Side-chain edits in a nanobody designed against ribosome-binding factor A

The target was bacterial ribosome-binding factor A, a protein that assists maturation of the small ribosomal subunit. The site comprised a short loop and the helical surfaces beside it. All structures and binding outcomes described here were predicted by computation, and none came from an assay.

Target sequence: MSRDFSRTVRVADQIQRELALLIQNEIMDPRVGMVTLTGVEVTRDYAYAKVFYTTLGGDENIQLVEEGLKHAAGFLRSQLAGKIRLRVVPQLQFVYDESVERGMKLSRLIDEAVGKA

Starting nanobody (VHH) sequence: QVQLVESGGGSVQAGGSLRLSCAASGNVDSIYIMGWFRQGPGKEREGVASIMTRSGSTYYTDSVKGRFTISQDNAKNTIYLQMNSLKPEDTAMYFCAGALFYAKSTLHEAVYSYWGRGTQVTVSS

Predicted structure:
């Protein structure tokens, strides 16, 4: 139980690090150029990995970023296979991390409310 | 969906020339890179040439530089591979491929989502 949880967390961390490098170094697509990975969750059977991300450009480009990542996912998975030690490399599902964007919006609203005298 | 259809393969003597064509149909606006790959007898499939459909930038594997030229006719949704000074080692099944995103490694087959059936090129000595 604790051993399986620890391995899953370590695999998720490795996937996050390797994907971040692959996206930075191998993807030239402007739709994904400003992506920051915020977390990875791997299923217990290692069949799927949810890859959470945010963008520096705010949410107006999310559809374009999602489309670009969707099309690159197979390539990224194939490159990841040479980097991690799993018999089956997880399929990648990219998920926008709304929690970072919501925190930034709330902070702006608070700043505006305080700044209006 | 995208459909890719190659033509122009055949047999030629060493030193000869051939021109391959690849017509794309369907949702062709989704294609960002078009490429040519080849697989010789007993060999792994390798990238030969690629073109970024919007900028026109081209890339070639070292063994074909100066002999092969990839080009596009956007009005016909077609790319071409002009093959000059052909050598017996160029003998292979040639495949057209289309990618749905921009990648740095434009000659890596994992970048490509759509593939044609291939056209045979045979160069005799």
């Amino acid at each position: 139980m604790s051993r399986d949880f620890s391995r899953t967390v370590r695999v998720a961390d490795q996937i996050q690090r390797e994907l971040a490098l692959l996206i930075q170094n191998e993807i030239m697509d402007p739709r994904v150029g400003m992506v920051t990975l915020t977390g990875v969750e791997v299923t217990r059977d290692y069949a799927y990995a949810k890859v959470f991300y945010t963008t520096l450009g705010g949410d107006e480009n999310i559809q374009l970023v999602e489309e670009g990542l969707k099309h690159a996912a197979g390539f990224l998975r194939s490159q990841l296979a040479g980097k991690i030690r799993l018999r089956v490399v997880p399929q990648l599902q990219f998920v926008y991390d709304e929690s970072v964007e919501r925190g930034m919006k709330l902070s702006r609203l608070i700043d505006e409310a305080v700044g209006k005298a | 969906q995208v459909q890719l259809v190659e033509s122009g393969g055949g047999s030629v003597q060493a030193g000869g020339s051939l021109r391959l064509s690849c017509a794309a149909s369907g949702n062709v606006d989704s294609i960002y890179i078009m490429g040519w790959f080849r697989q010789g007898p007993g060999k792994e499939r390798e990238g030969v040439a690629s073109i970024m459909t919007r900028s026109g930038s081209t890339y070639y594997t070292d063994s074909v530089k100066g002999r092969f030229t990839i080009s596009q006719d956007n009005a016909k949704n077609t790319i071409y591979l002009q093959m000059n000074s052909l050598k017996p080692e160029d003998t292979a099944m040639y495949f057209c491929a289309g990618a749905l995103f921009y990648a740095k490694s434009t000659l890596h087959e994992a970048v490509y989502s759509y593939w044609g059936r291939g056209t045979q090129v045979t160069v005799s000595s």

Residues were numbered sequentially along each chain, not by an antibody scheme, and belong to the nanobody unless marked as the target's. The target loop ran from I27 to R31, preceded by helical N25 and E26, with H71, A72, F75 and Q79 on a helical face nearby. The nanobody met this site through CDR3, which held every edited position except 32, in CDR1. Each variant was made from, and compared with, the best design up to that point, called the parent sequence.

F101→G/Y102→F changed two adjacent aromatics. F101 had rested against target I27, H71, A72 and F75, while Y102 paired its backbone with target M28 and D29 and touched target P30. Predicted recognition of the target was far poorer, and no reliable complex emerged. Loss of the F101 ring was a plausible cause, although the edits were not separated.

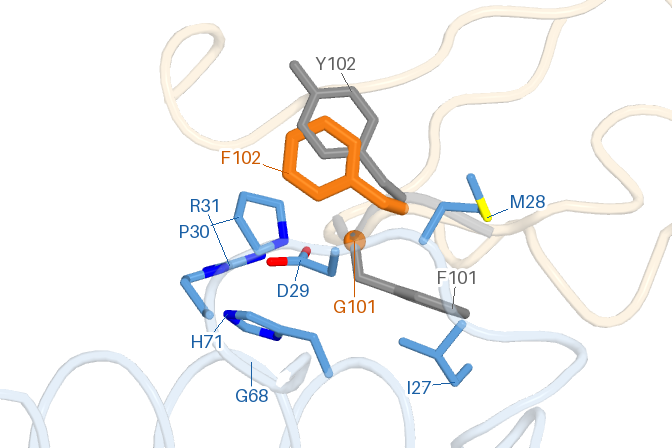
F101→G/Y102→F laid onto the parent pose near target I27, M28, D29 and H71, with old side chains gray, new ones orange and target residues blue. Dashes in these pictures mark polar contacts in a single prediction; the discussion ignores those that don't recur across predictions.

Y102→F/A103→I removed the same tyrosine hydroxyl and enlarged an alanine that had only grazed target E26 and M28. The modelled interaction was greatly weakened. The nanobody could not be placed with confidence, so contacts offered no explanation, but a β-branched residue at 103 may have disturbed the neighboring backbone pairing.

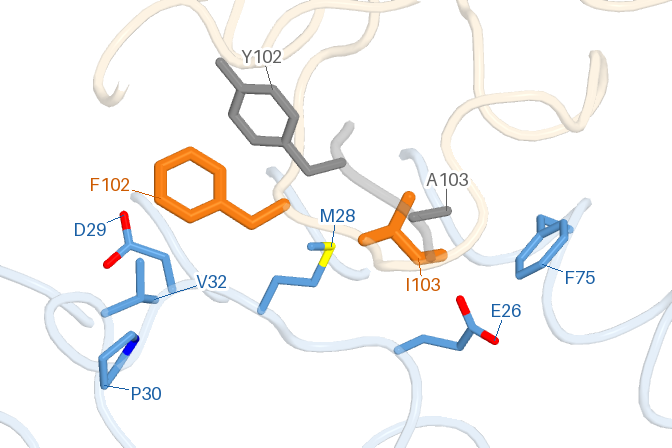
Y102→F/A103→I with target E26, M28, D29, P30 and F75.

Y32→F/F101→L/Y102→N altered the tyrosine lying against target R31, together with the two aromatics facing the target helix and loop. The prediction was a probable wash. L101 packed against target I27, D29, A72 and F75, N102 kept the backbone hydrogen bonds, and F32 only brushed target D29 and R31. K104 gained a hydrogen bond to the backbone of target N25. Leucine apparently supplied enough hydrophobic bulk, and the pairing at 102 needed no ring.

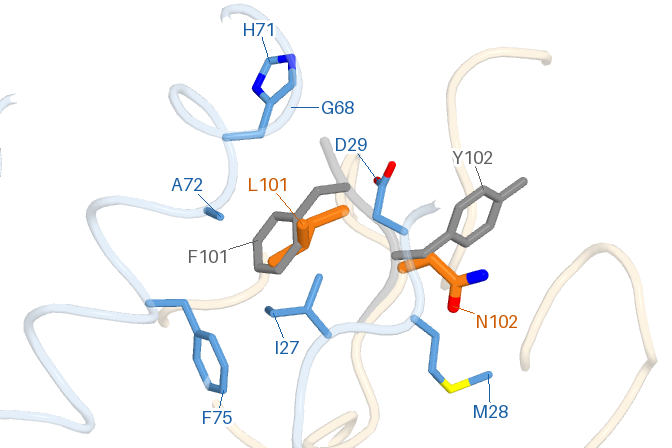
F101→L/Y102→N with target I27, M28, D29, A72 and F75.

L100→W enlarged a residue that touched target H71 and hydrogen-bonded through its backbone to target R31. In this variant, computed recognition was poorer. No dependable arrangement was found, suggesting that the indole was too large for the space beside the target helix.

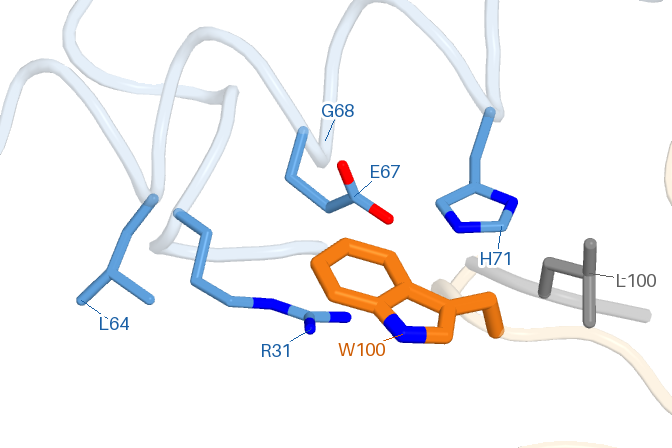
L100→W with target R31, E67, G68 and H71.

F101→Y/Y102→V/V111→W changed the aromatic pair again, along with a valine that sat on target F75. The interaction was predicted to be much weaker, and its geometry was uncertain. A hydroxyl in the hydrophobic contact at 101 or crowding at 111 could have been responsible, and an effect of V102 was not excluded.

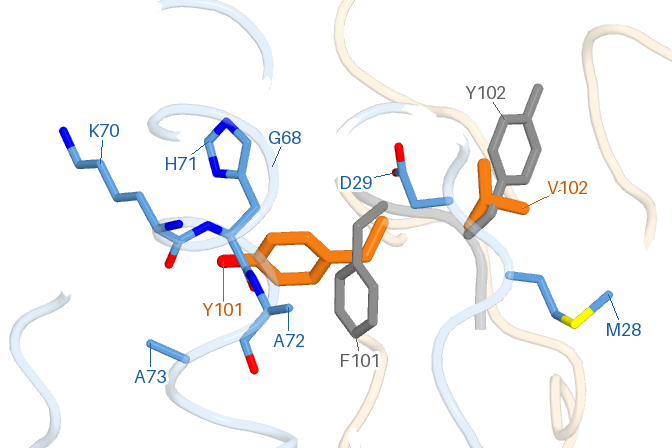
F101→Y/Y102→V laid onto the parent pose near target M28, D29, H71 and A72.

S105→T added a methyl group to a serine hydrogen-bonded to target E26. Its expected effect on binding was about nil. T105 made the same bond, presumably because the hydroxyl remained available.

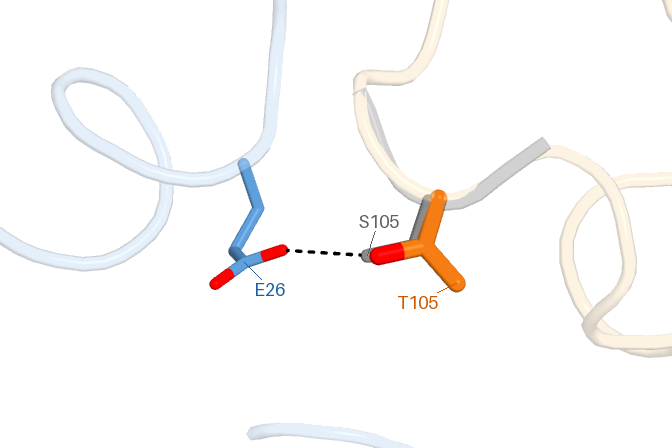
S105→T with target E26.

F101→T/Y102→F/A110→S combined edits to the aromatic pair with one to an alanine at the fringe of target F75 and S78. Modelled recognition was far poorer, with no trustworthy placement of the nanobody. Threonine was probably too small and polar to replace F101, though the other edits may have contributed.

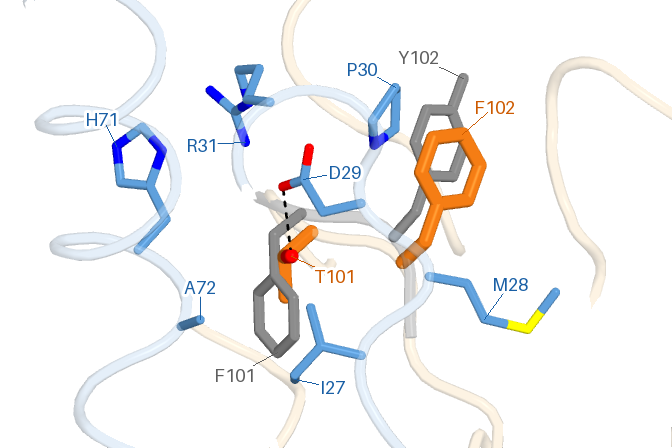
F101→T/Y102→F with target I27, M28, D29, H71 and A72.

S113→E replaced a serine that had no steady contact with the target. In this variant, the predicted interaction was strengthened. E113 formed a hydrogen bond to target H71, while H108 lost its bond to target Q79. The longer side chain seemed to carry an acceptor to a histidine that serine could not reach. This variant replaced the starting design as the parent sequence.

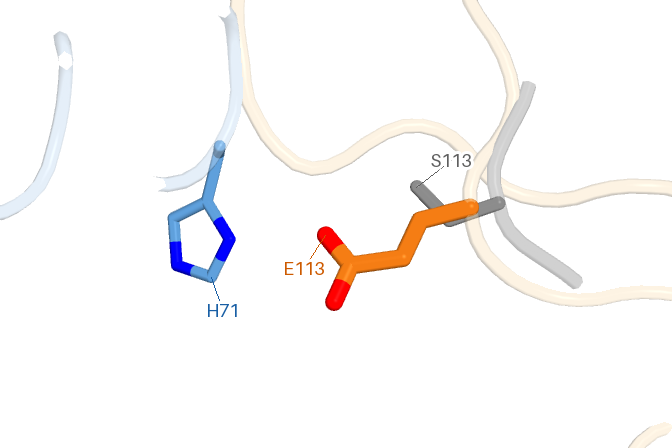
S113→E with target H71.

Y32→F/A110→L changed residues that now lay against target R31 and F75, respectively. The computed result was a probable impairment. F32 still packed on target R31, but L110 only skimmed target F75 and S78, and H108 came into contact with target F75. Leucine may have fitted less closely than alanine, but its effect was not separated from that of the lost hydroxyl.

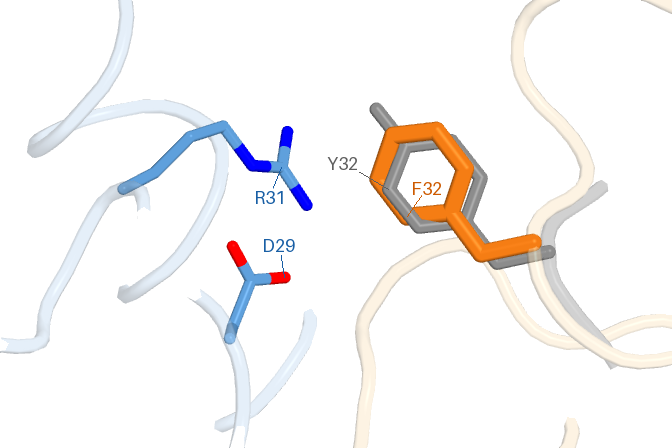
Y32→F with target D29 and R31.

F101→A/A103→V/V111→M removed the ring between the target loop and helix, enlarged the alanine near target E26 and M28, and lengthened a residue on target F75. Predicted recognition was much poorer. No convincing complex formed in the model, consistent with the earlier variants bearing a small residue at 101 or a β-branched one at 103.

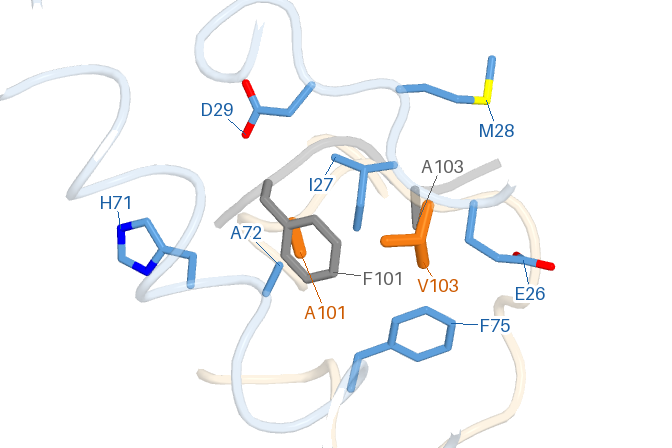
F101→A/A103→V with target E26, I27, M28, H71 and F75.

Y102→F/A103→L/A110→L edited the residue paired with the target loop, its lightly contacting neighbor, and the alanine on target F75. The modelled interaction was preserved. F102 retained the backbone bonds, and L110 lay on target F75. L103 packed against target I27, A72 and F75, while F101 left the latter two and reached target G68. Leucine thus appeared to take over part of the ring's role. Y102→F was tolerated here, which pointed toward its companion edits as the cause of the earlier losses.

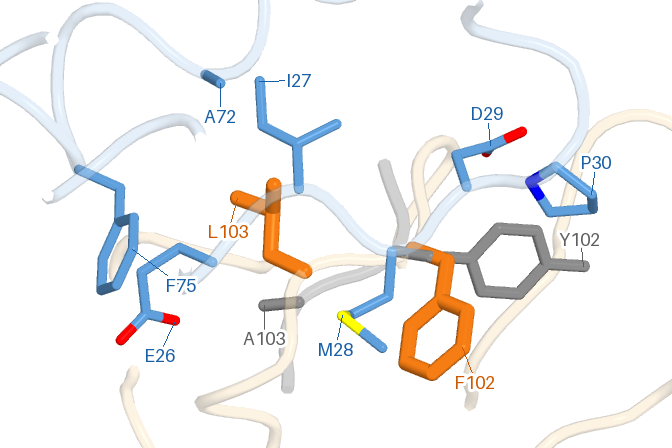
Y102→F/A103→L with target I27, M28, D29, A72 and F75.

L100→G/S105→R removed the side chain touching target H71 and replaced a serine that by now scarcely reached target E26. The prediction was a large improvement. R105 formed a salt bridge with target E26 and a hydrogen bond to target Q79, and G100 kept the backbone bond to target R31. Elsewhere, Y32 gained a hydrogen bond to target R31, F101 touched target D29, and E113 packed against target H71. Charge pairing, reduced crowding at 100, or both could account for the gain. Both edits entered the parent sequence.

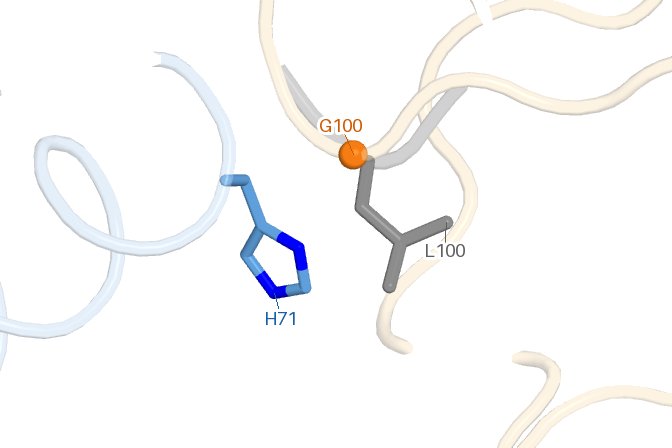
L100→G with target H71.

H108→N exchanged a histidine in marginal contact with target Q79. Computed recognition was intact. N108 only grazed target F75 and Q79, and R105 lost its bond to target Q79, which suggested that this bond mattered little. The parent sequence was retained.

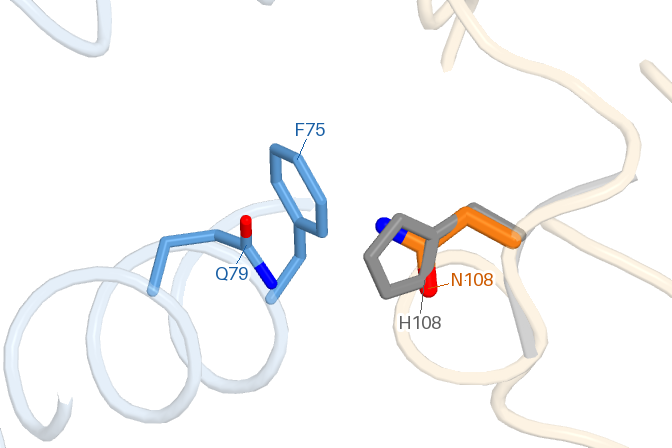
H108→N with target F75 and Q79.

Y102→R/K104→N changed both residues that paired backbones with the target, the first with target M28 and D29 and the second with target E26. The predicted interaction was greatly weakened, leaving no reliable structure to inspect. Both old side chains had packed against target M28, and they may have helped to hold the pairing in place.

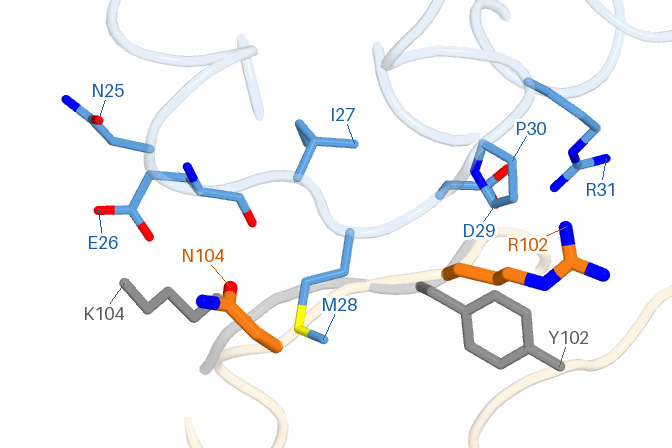
Y102→R/K104→N laid onto the parent pose near target N25 through R31.

Y32→R/Y102→I/H108→N replaced the tyrosine bonded to target R31, the tyrosine along target M28 and D29, and the histidine near target Q79. The modelled outcome was a probable improvement. I102 kept the backbone bonds and packing, and N108 remained peripheral. However, R32 placed a positive charge near target R31, F101 lost contact with target D29, and R105 lost its bond to target Q79. The contacts therefore did not explain the gain. All three edits were carried forward.

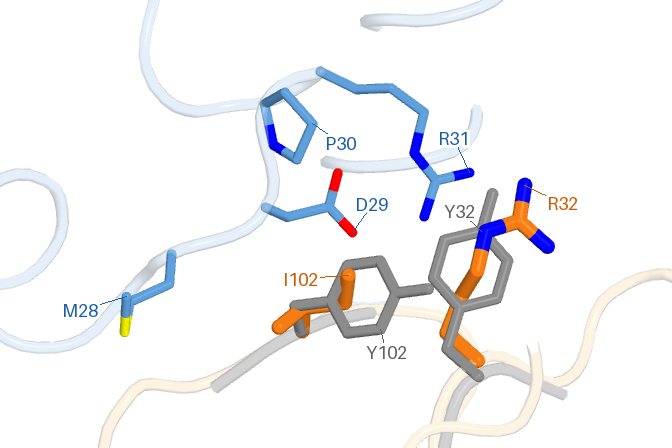
Y32→R/Y102→I with target M28, D29, P30 and R31.

E113→A truncated the glutamate that bonded to and packed against target H71. Predicted recognition remained about the same, although A113 made no steady contact. The bond seemed less important than when it first appeared, perhaps because other contacts now held CDR3 in place. The parent sequence kept E113.

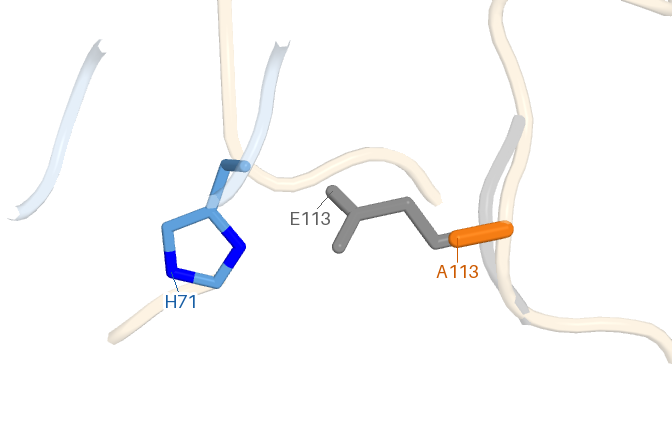
E113→A with target H71.

N108→R/V111→T changed an asparagine at the edge of target F75 and Q79 and the valine resting on target F75. The computed interaction was weakened. R108 formed a salt bridge with target E26, T111 stayed on target F75, and K104 gained contacts with target Q24, N25 and I27. The added contacts brought no net benefit, possibly because a hydroxyl suited the aromatic surface poorly or because R105 already served that glutamate.

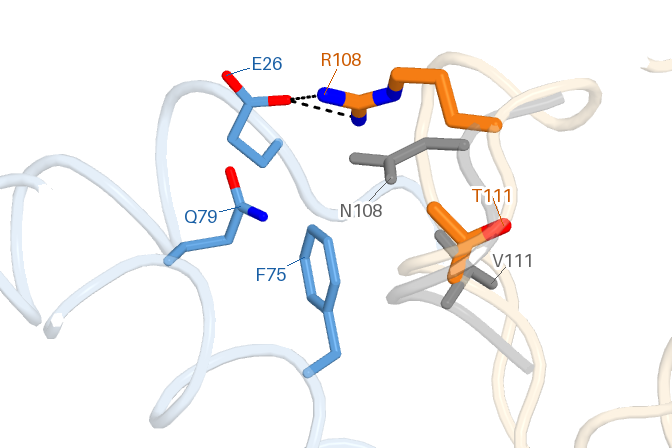
N108→R/V111→T with target E26, F75 and Q79.

I102→S/A110→I shrank the residue along target M28 and D29 and enlarged the alanine on target F75. The prediction was a severe impairment, with no credible binding geometry. Lost packing at 102 or crowding at 110 could each have contributed.

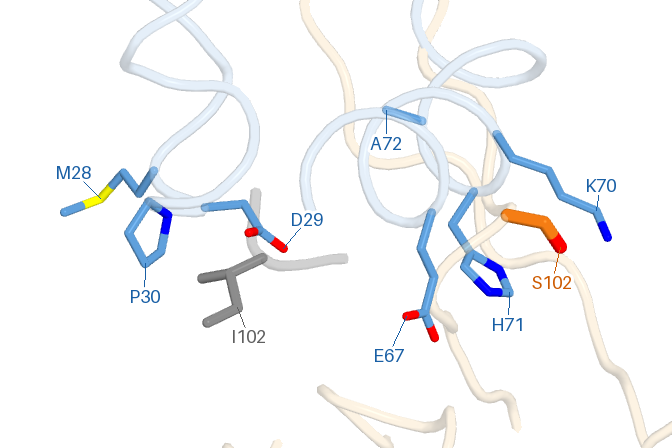
I102→S laid onto the parent pose near target M28, D29, P30 and H71.

The best design overall carried Y32→R/L100→G/Y102→I/S105→R/H108→N/S113→E. It was predicted to bind far better than the starting nanobody, and its interface was modelled with confidence.

Final sequence: QVQLVESGGGSVQAGGSLRLSCAASGNVDSIRIMGWFRQGPGKEREGVASIMTRSGSTYYTDSVKGRFTISQDNAKNTIYLQMNSLKPEDTAMYFCAGAGFIAKRTLNEAVYEYWGRGTQVTVSS

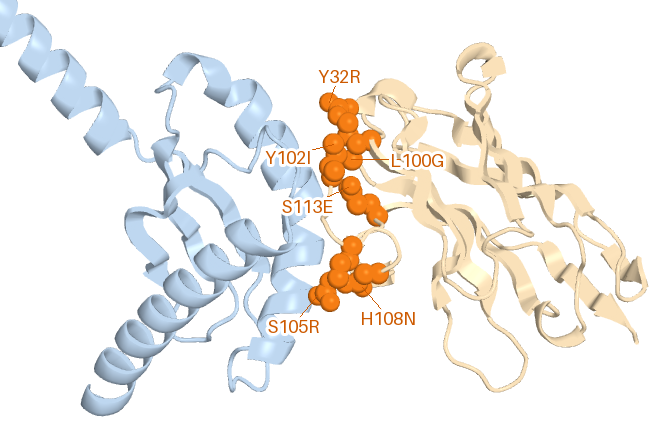
The whole final complex, with the target pale blue, the nanobody pale orange and side chains that differ from the start as orange spheres.

The predictions favored a CDR3 that paired its backbone with the target while covering the adjacent hydrophobic surface. Position 101 called for a large nonpolar side chain against target I27, A72 and F75, with phenylalanine retained and leucine tolerated in one combination. Positions 100, 102 and 104 supplied backbone bonds to target R31, M28 and D29, and E26, respectively. Position 102 accepted tyrosine, phenylalanine, asparagine or isoleucine in suitable combinations, and compact nonpolar A110 and V111 suited target F75. Around this core, the predictions favored glycine at 100 together with arginine at 105, the latter facing target E26. Glutamate at 113, facing target H71, helped at first but was later dispensable.

The predictions argued against tryptophan at 100. Less certainly, because these edits came only in combinations, they also disfavored small or hydroxyl-bearing residues at 101, β-branched residues at 103, and replacement of K104 or V111.